# Reading the interface between a minibinder and CheW

An arginine extends from a loop of the target, beside a site made mostly of strands, where valines and an isoleucine lie among charged side chains. The target is the purine-binding chemotaxis protein CheW from Spirochaetota, and its partner is a 72-residue minibinder.

Target sequence: MAEDSQFQLVTFRLGEELYGVNIMDVKEIVKLQTIRAIPNAPYYMVGILNLRSEIIPIIDLHRRFHIGTENGDVELDELESGFIILNIQGTKIGIIIDKVSRVVTVNQSDVQEPPQMMGGIGSEYISGVVREEDSYLIILNTQKLFESKELQKIIEIQ

Starting binder sequence: GYTVVRKDPELEEKVKEKVKEFRDVDVVFEPNPKDPNSVIVRLRPKKGSKISKEELKWKFMILEGYVEKLNN

Folding the sequences together gives this model.
Amino acid sequence: MAEDSQFQLVTFRLGEELYGVNIMDVKEIVKLQTIRAIPNAPYYMVGILNLRSEIIPIIDLHRRFHIGTENGDVELDELESGFIILNIQGTKIGIIIDKVSRVVTVNQSDVQEPPQMMGGIGSEYISGVVREEDSYLIILNTQKLFESKELQKIIEIQ
Amino acid sequence: GYTVVRKDPELEEKVKEKVKEFRDVDVVFEPNPKDPNSVIVRLRPKKGSKISKEELKWKFMILEGYVEKLNN
């Protein structure tokens, strides 16, 4: 009763699975645009985006978590794909999303604990899952998506 | 499109601050003639903006979800 709260998720596809992040962690979603590659960056970092005087690292979660296929980069669509800009531990980080979906409202009581692995992602990066009719919505733990050392390395590469 | 937020100066200020994060758009508040306890919220591209229809749709989608959170 005291925990009958609702929250909103921005949802999107990575490969065949539907993912969501808490709307409070989302700054914006932008169209695909040119990214500048950075030498010696971590393999999951595609490069940087200059978004109106801000330098934002762009991360490919397919690479980081082996979502979909390892030998194929994302199958991007000019109309459906984009970069979602998140605030992670005070830092703006962009991730490539295959298909922008919609915002959904979720009841906390409908959130289930994830299995050990979900979509190639360890359970420490997933805050929960929701069963929706014929599919699952995987809720990412945005603030724990990167360890502090990883985030520091991403920031320092600039 | 448009969405609706409860008429409350604190909530309206939070909406303004959220929309500033989007860039290239302005927020417009209008009276809601069908419900005086709420305010209509719209997004409009800034003058000279090259924002695409898809990006405007995505910004509005985020705003709509954010407003739903504020109304609860």

All structures and substitution effects here are computed, not measured. Each mutant is made from, and compared with, the best design so far, called the parent.

## E55→Y

What happens when a glutamate in the binder's second helix becomes tyrosine?

Prediction: The substitution is expected to reduce affinity sharply. Binder E55 rests against target V30 and K31 and hydrogen-bonds to the K31 backbone. With tyrosine, the binder cannot be placed reliably, suggesting that a bulky ring fits this spot poorly.

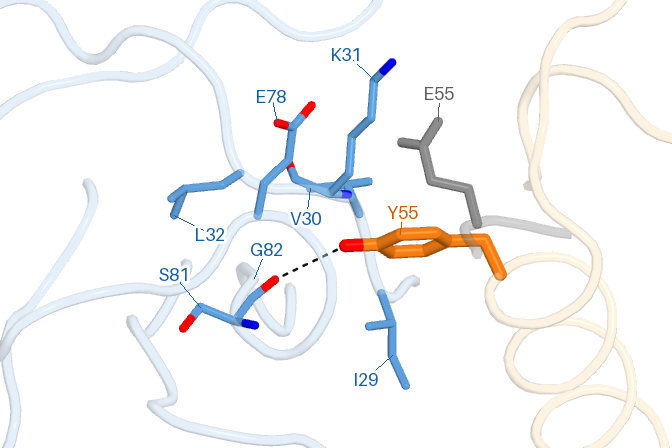
E55→Y is shown near target V30, K31 and S81, with the old side chain gray, the new one orange and target residues blue. Dashes in these pictures mark polar contacts in a single prediction; the description keeps to bonds found in a majority of the models.

## E55→R

How does arginine fare at the same position?

Prediction: This mutant ranks far worse. Again, no dependable binding arrangement emerges. Arginine would bring positive charge near target K31, but since uncharged tyrosine also fares badly, size may be the shared problem.

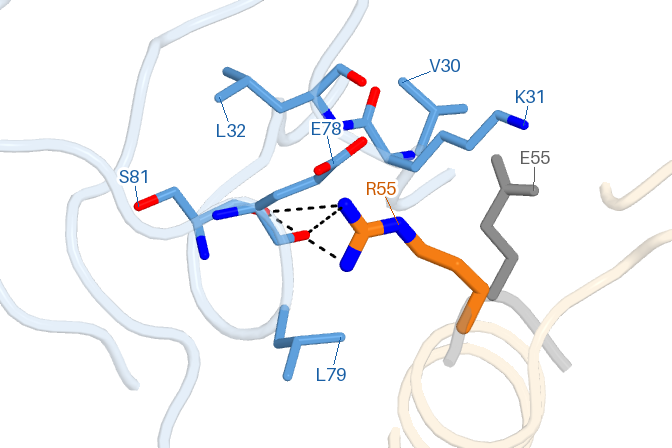
E55→R is shown with target V30, K31 and L79.

## W58→A

What follows from trading the tryptophan in the binder's second helix for alanine?

Prediction: Modelled affinity falls steeply. Binder W58 lies across target I29, V30, K31 and V100, a largely hydrophobic patch. A methyl group probably covers too little of it, and the mutant's position on the target becomes uncertain.

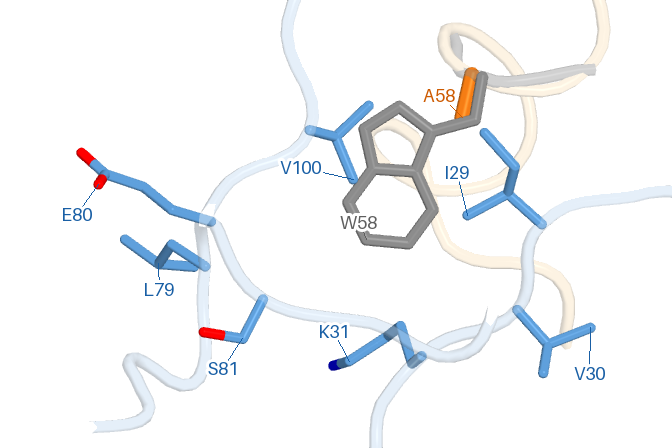
W58→A is laid onto the parent's pose, beside target I29, V30, K31 and V100.

## E54→R

Does reversing the charge at binder position 54, in the second helix, matter?

Prediction: The change is predicted to be neutral, and the parent stays. Glutamate touches target L79, in a loop. Arginine keeps that contact and adds a hydrogen bond to the L79 backbone, with no evident benefit.

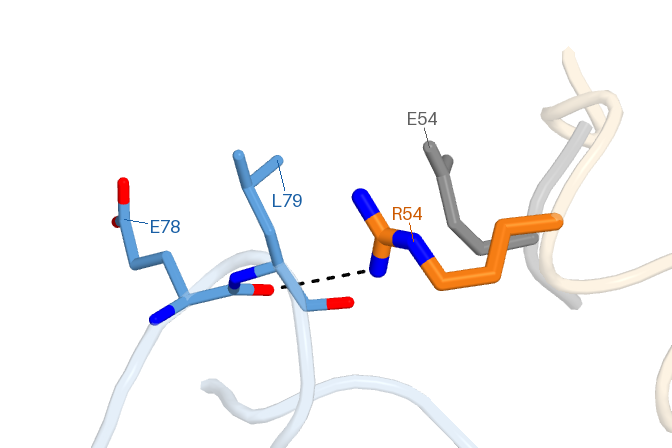
Binder E54→R is shown beside target E78 and L79.

## Y66→R

Farther along this helix, what does arginine do in place of tyrosine?

Prediction: It is expected to be strongly deleterious. Binder Y66 leans on target M24. Arginine still meets M24 and adds hydrogen bonds to the backbones of target I23 and V26, while binder K59 comes near the like-charged target R52. The new bonds may be poor compensation for losing an aromatic ring against methionine.

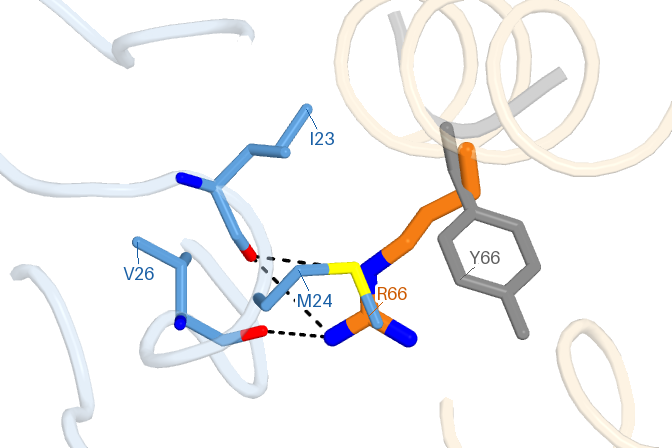
Y66→R is shown with target I23, M24 and V26.

## K69→Q

What is the effect of glutamine replacing lysine near the end of the binder's second helix?

Prediction: Computed affinity rises, and this mutant becomes the parent. The lysine only grazes target Q8 and M24. Glutamine settles against target F7, I23 and M24 and hydrogen-bonds to the Q8 backbone, while binder F22 gains contact with target E28. A shorter, uncharged amide is plausibly easier to tuck against this partly nonpolar surface.

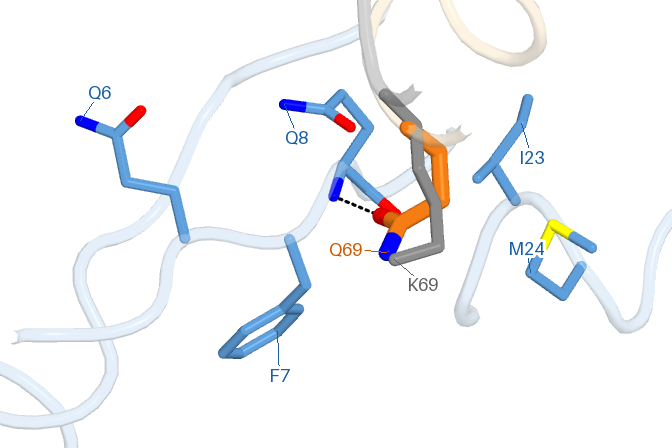
K69→Q is shown among target F7, Q8, I23 and M24.

## G65→R

How does the design respond when the glycine one helical turn earlier becomes arginine?

Prediction: It ranks far below the parent. Binder G65 makes only faint contact with target Q8, I23 and V103, and the mutant has no trustworthy docked structure. Glycine may let the helix approach the target so closely that a long side chain has no room.

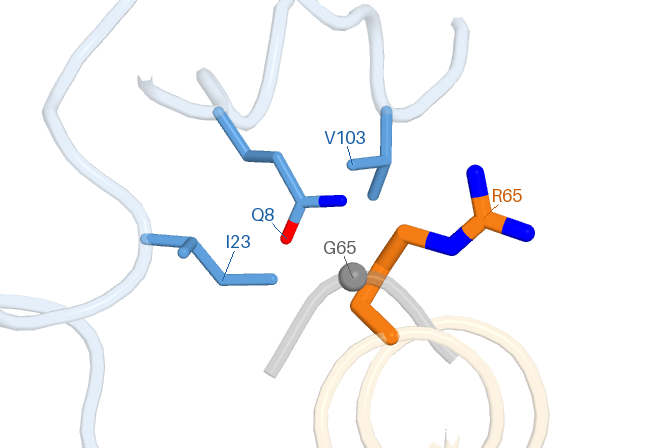
G65→R is shown with target Q8, I23 and V103.

## E21→D/R23→Q

What comes of shortening an acid in the binder's first helix while putting glutamine in the following loop?

Prediction: The pair is predicted to be harmless, but is not carried forward. Binder position 21 trades a salt bridge with target K27 for one with target K92. In the parent, binder R23 forms a salt bridge with target E28 and touches target L51 and R52; Q23 touches E28 and R52 and hydrogen-bonds to E28 through its own backbone. Binder K18 also gains a hydrogen bond to the target I23 backbone. Gains and losses may roughly cancel.

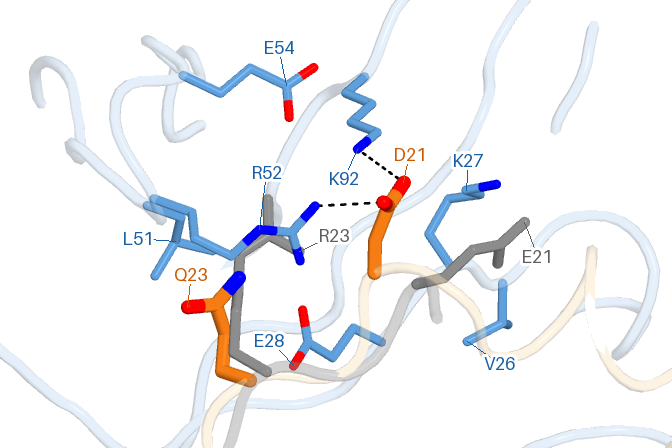
E21→D/R23→Q is shown with target K27, E28, R52 and K92.

## E54→K

What does lysine do at binder position 54?

Prediction: The ranking hardly moves, so the parent is retained. Both glutamate and lysine merely brush target L79, apparently leaving little to gain or lose.

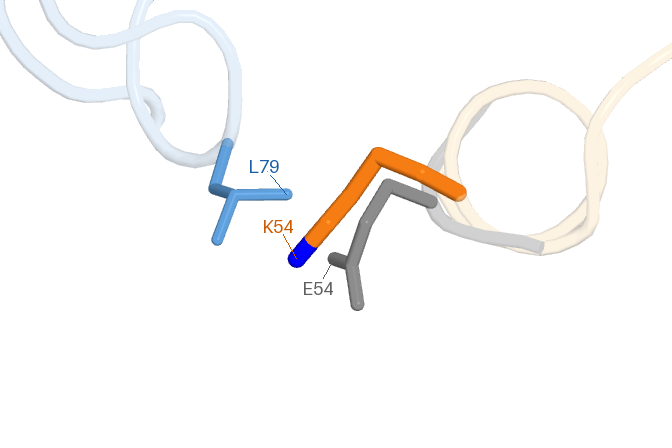
Binder E54→K is shown next to target L79.

## E21→K

And what does the same charge reversal do in the binder's first helix?

Prediction: It is expected to reduce affinity. Binder E21 lies against target K27 and forms a salt bridge with it. Lysine replaces that attraction with neighbouring positive charges, a likely cause of the decline.

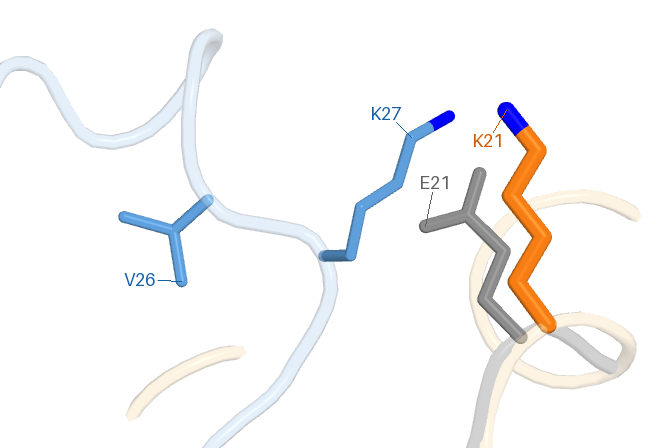
E21→K is shown beside target V26 and K27.

## R23→G

What if the binder's loop arginine loses its side chain altogether?

Prediction: The substitution is predicted to be beneficial and joins K69→Q in the parent. The salt bridge to target E28 and the contact with target L51 disappear, glycine only skims target R52, and binder K59 moves near that same positive residue. These contacts do not explain the gain, though glycine might let the loop adopt a more comfortable shape.

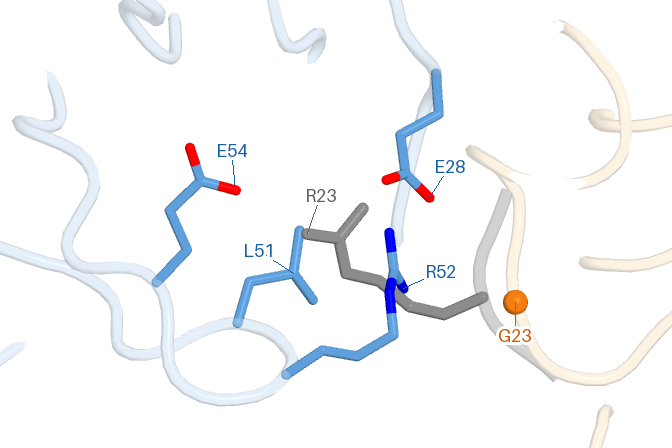
R23→G is shown with target E28, L51 and R52.

## E21→D

How does aspartate at binder position 21 fare on its own?

Prediction: Expected affinity is about the same, and the parent keeps E21. Either acid forms a salt bridge with target K27 and uses its backbone to hydrogen-bond to target R52. Charge seems to matter more here than length.

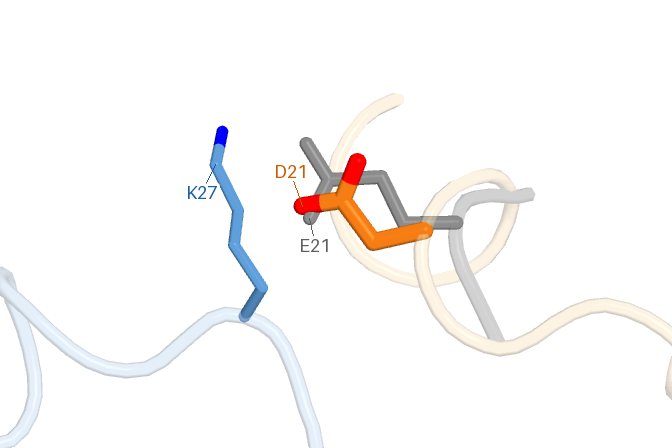
E21→D is shown next to target K27.

## E21→R

What about arginine at this position?

Prediction: The mutant ranks worse. Its backbone still bonds to target R52, but the salt bridge is gone and the side chain sits near the positive target K27 and K92. Together with the lysine and aspartate results, this points to a preference for negative charge.

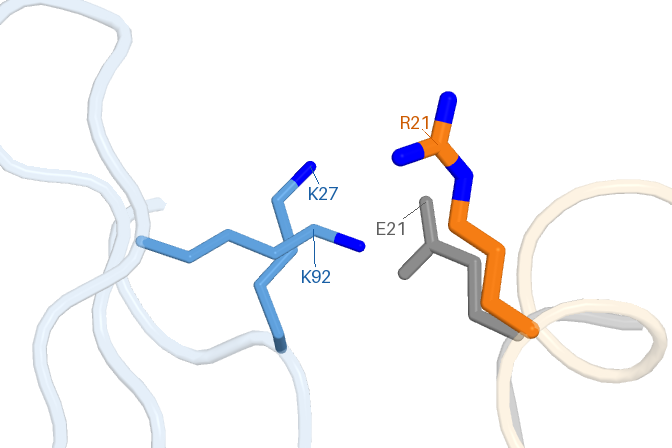
E21→R is shown with target K27 and K92.

## K18→N

What happens when a lysine in the binder's first helix becomes asparagine?

Prediction: The change is predicted to be harmful. Binder K18 donates a hydrogen bond to the backbone of target V26, whereas asparagine makes no lasting contact with the target, probably because it is too short. Binder I62 also shifts from target E28 toward V10 and I23.

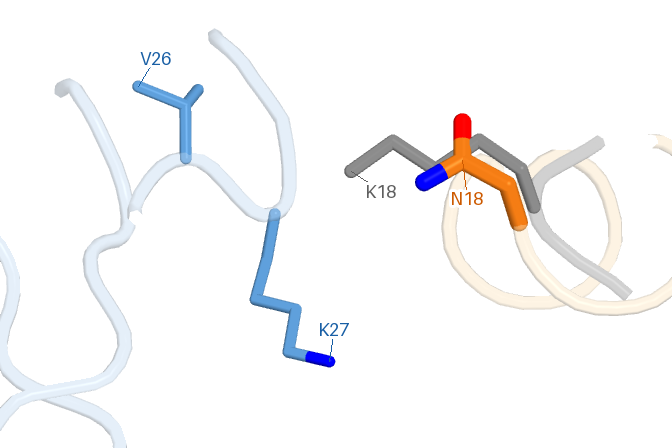
K18→N is shown near target V26 and K27.

## E54→K with G23 in the parent

How does lysine at binder position 54 fare now that the loop carries glycine?

Prediction: It is again expected to be neutral and is not kept. This time lysine meets target L79 and hydrogen-bonds to the backbones of target E78 and L79, where glutamate scarcely reaches L79. As with arginine, extra bonds to this target loop do not lift the ranking.

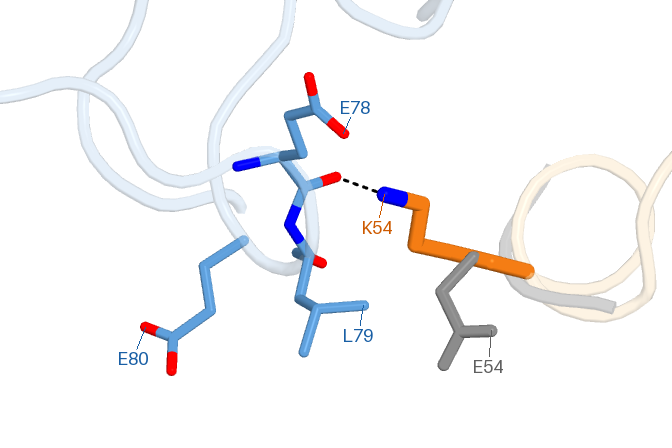
Binder E54→K is shown with target E78, L79 and E80.

## K18→R/F60→L

What results from arginine in the binder's first helix together with leucine in its second?

Prediction: The pair is expected to enhance affinity, and both substitutions enter the parent. Where K18 bonds to the backbone of target V26, R18 also reaches that of target K27, as its broad guanidinium group allows. Neither residue at binder position 60 keeps contact with the target. Binder D24 gains a salt bridge with target R52 but nears the like-charged target E28, and the binder E21 backbone loses its bond to R52. Neither substitution is tested alone, so the credit cannot be divided.

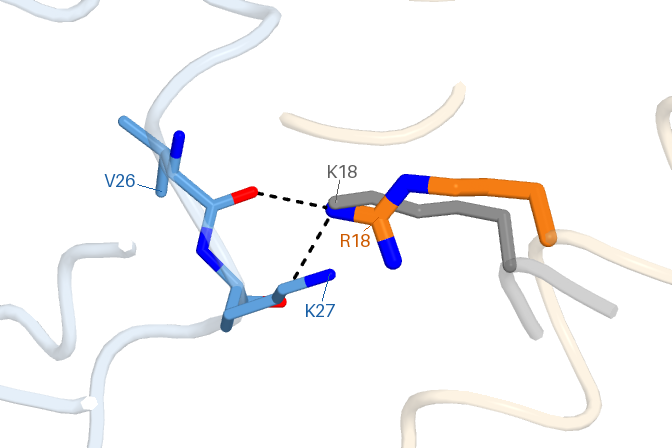
K18→R is shown beside target V26 and K27.

## E55→N/W58→F

How do asparagine and phenylalanine perform together in the binder's second helix?

Prediction: Modelled affinity holds roughly level, and the parent is unchanged. N55 preserves the contact with target V30 and the hydrogen bond to the target K31 backbone, though it no longer nestles against K31. F58 covers target I29, V30, K31 and V100, as tryptophan does. This suggests that a backbone bond and an aromatic ring matter more than the exact residues supplying them.

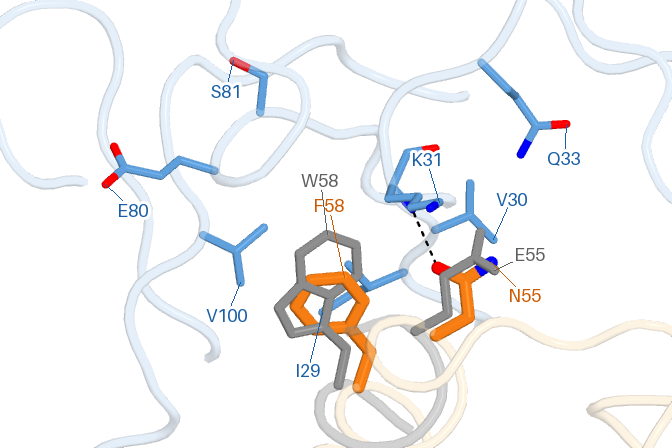
E55→N/W58→F is shown with target I29, V30, K31 and V100.

## E55→G/Y66→R

What is the effect of glycine early in that helix combined with arginine later on?

Prediction: Computed affinity drops a long way. G55 gives up the hold on target V30 and K31. R66 touches target I23 and M24 and bonds to the target V26 backbone, but lacks the tyrosine ring. Salt bridges from binder E21 and E54 to target K27 and K31, respectively, also vanish. Y66→R alone ranks far worse in an earlier parent, so the glycine's share is unknown.

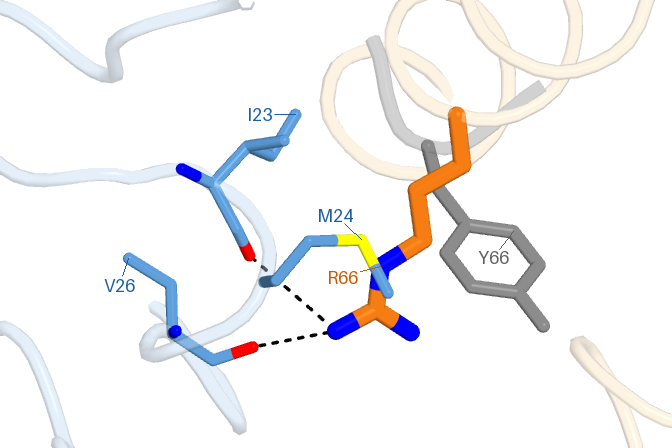
Y66→R is shown near target I23, M24 and V26.

## The resulting design

The best design carries K18→R/R23→G/F60→L/K69→Q. It ranks far above the starting binder, and its interface is predicted with confidence.

Final binder sequence: GYTVVRKDPELEEKVKERVKEFGDVDVVFEPNPKDPNSVIVRLRPKKGSKISKEELKWKLMILEGYVEQLNN

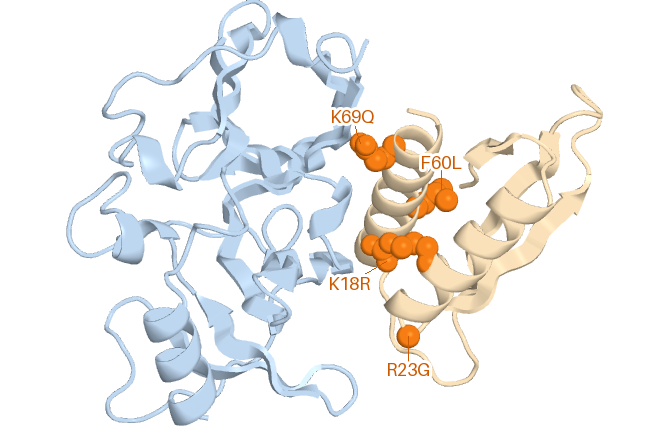
The whole final complex is shown with the target pale blue, the binder pale orange and the side chains that differ from the start as orange spheres.

## What this target wants from a binder

The predictions favor a second helix that lays nonpolar side chains across the site. They prefer an aromatic ring at binder position 58, over target I29, V30 and V100, and tyrosine at position 66, against target M24. Binder M61 and I62 extend this surface, although neither is varied. Moderately sized polar residues anchor the helix to the target backbone: glutamine at 69 bonds to target Q8, and glutamate at 55 (or asparagine, tested only alongside F58) bonds to target K31.

Elsewhere in the binder, the predictions favor a long hydrogen-bond donor at 18, an acid at 21 facing target K27, and glycine over arginine at 23. Binder position 54 accepts either charge. They disfavor bulky residues at 55, alanine at 58, arginine at 65 or 66, asparagine at 18 and positive charge at 21.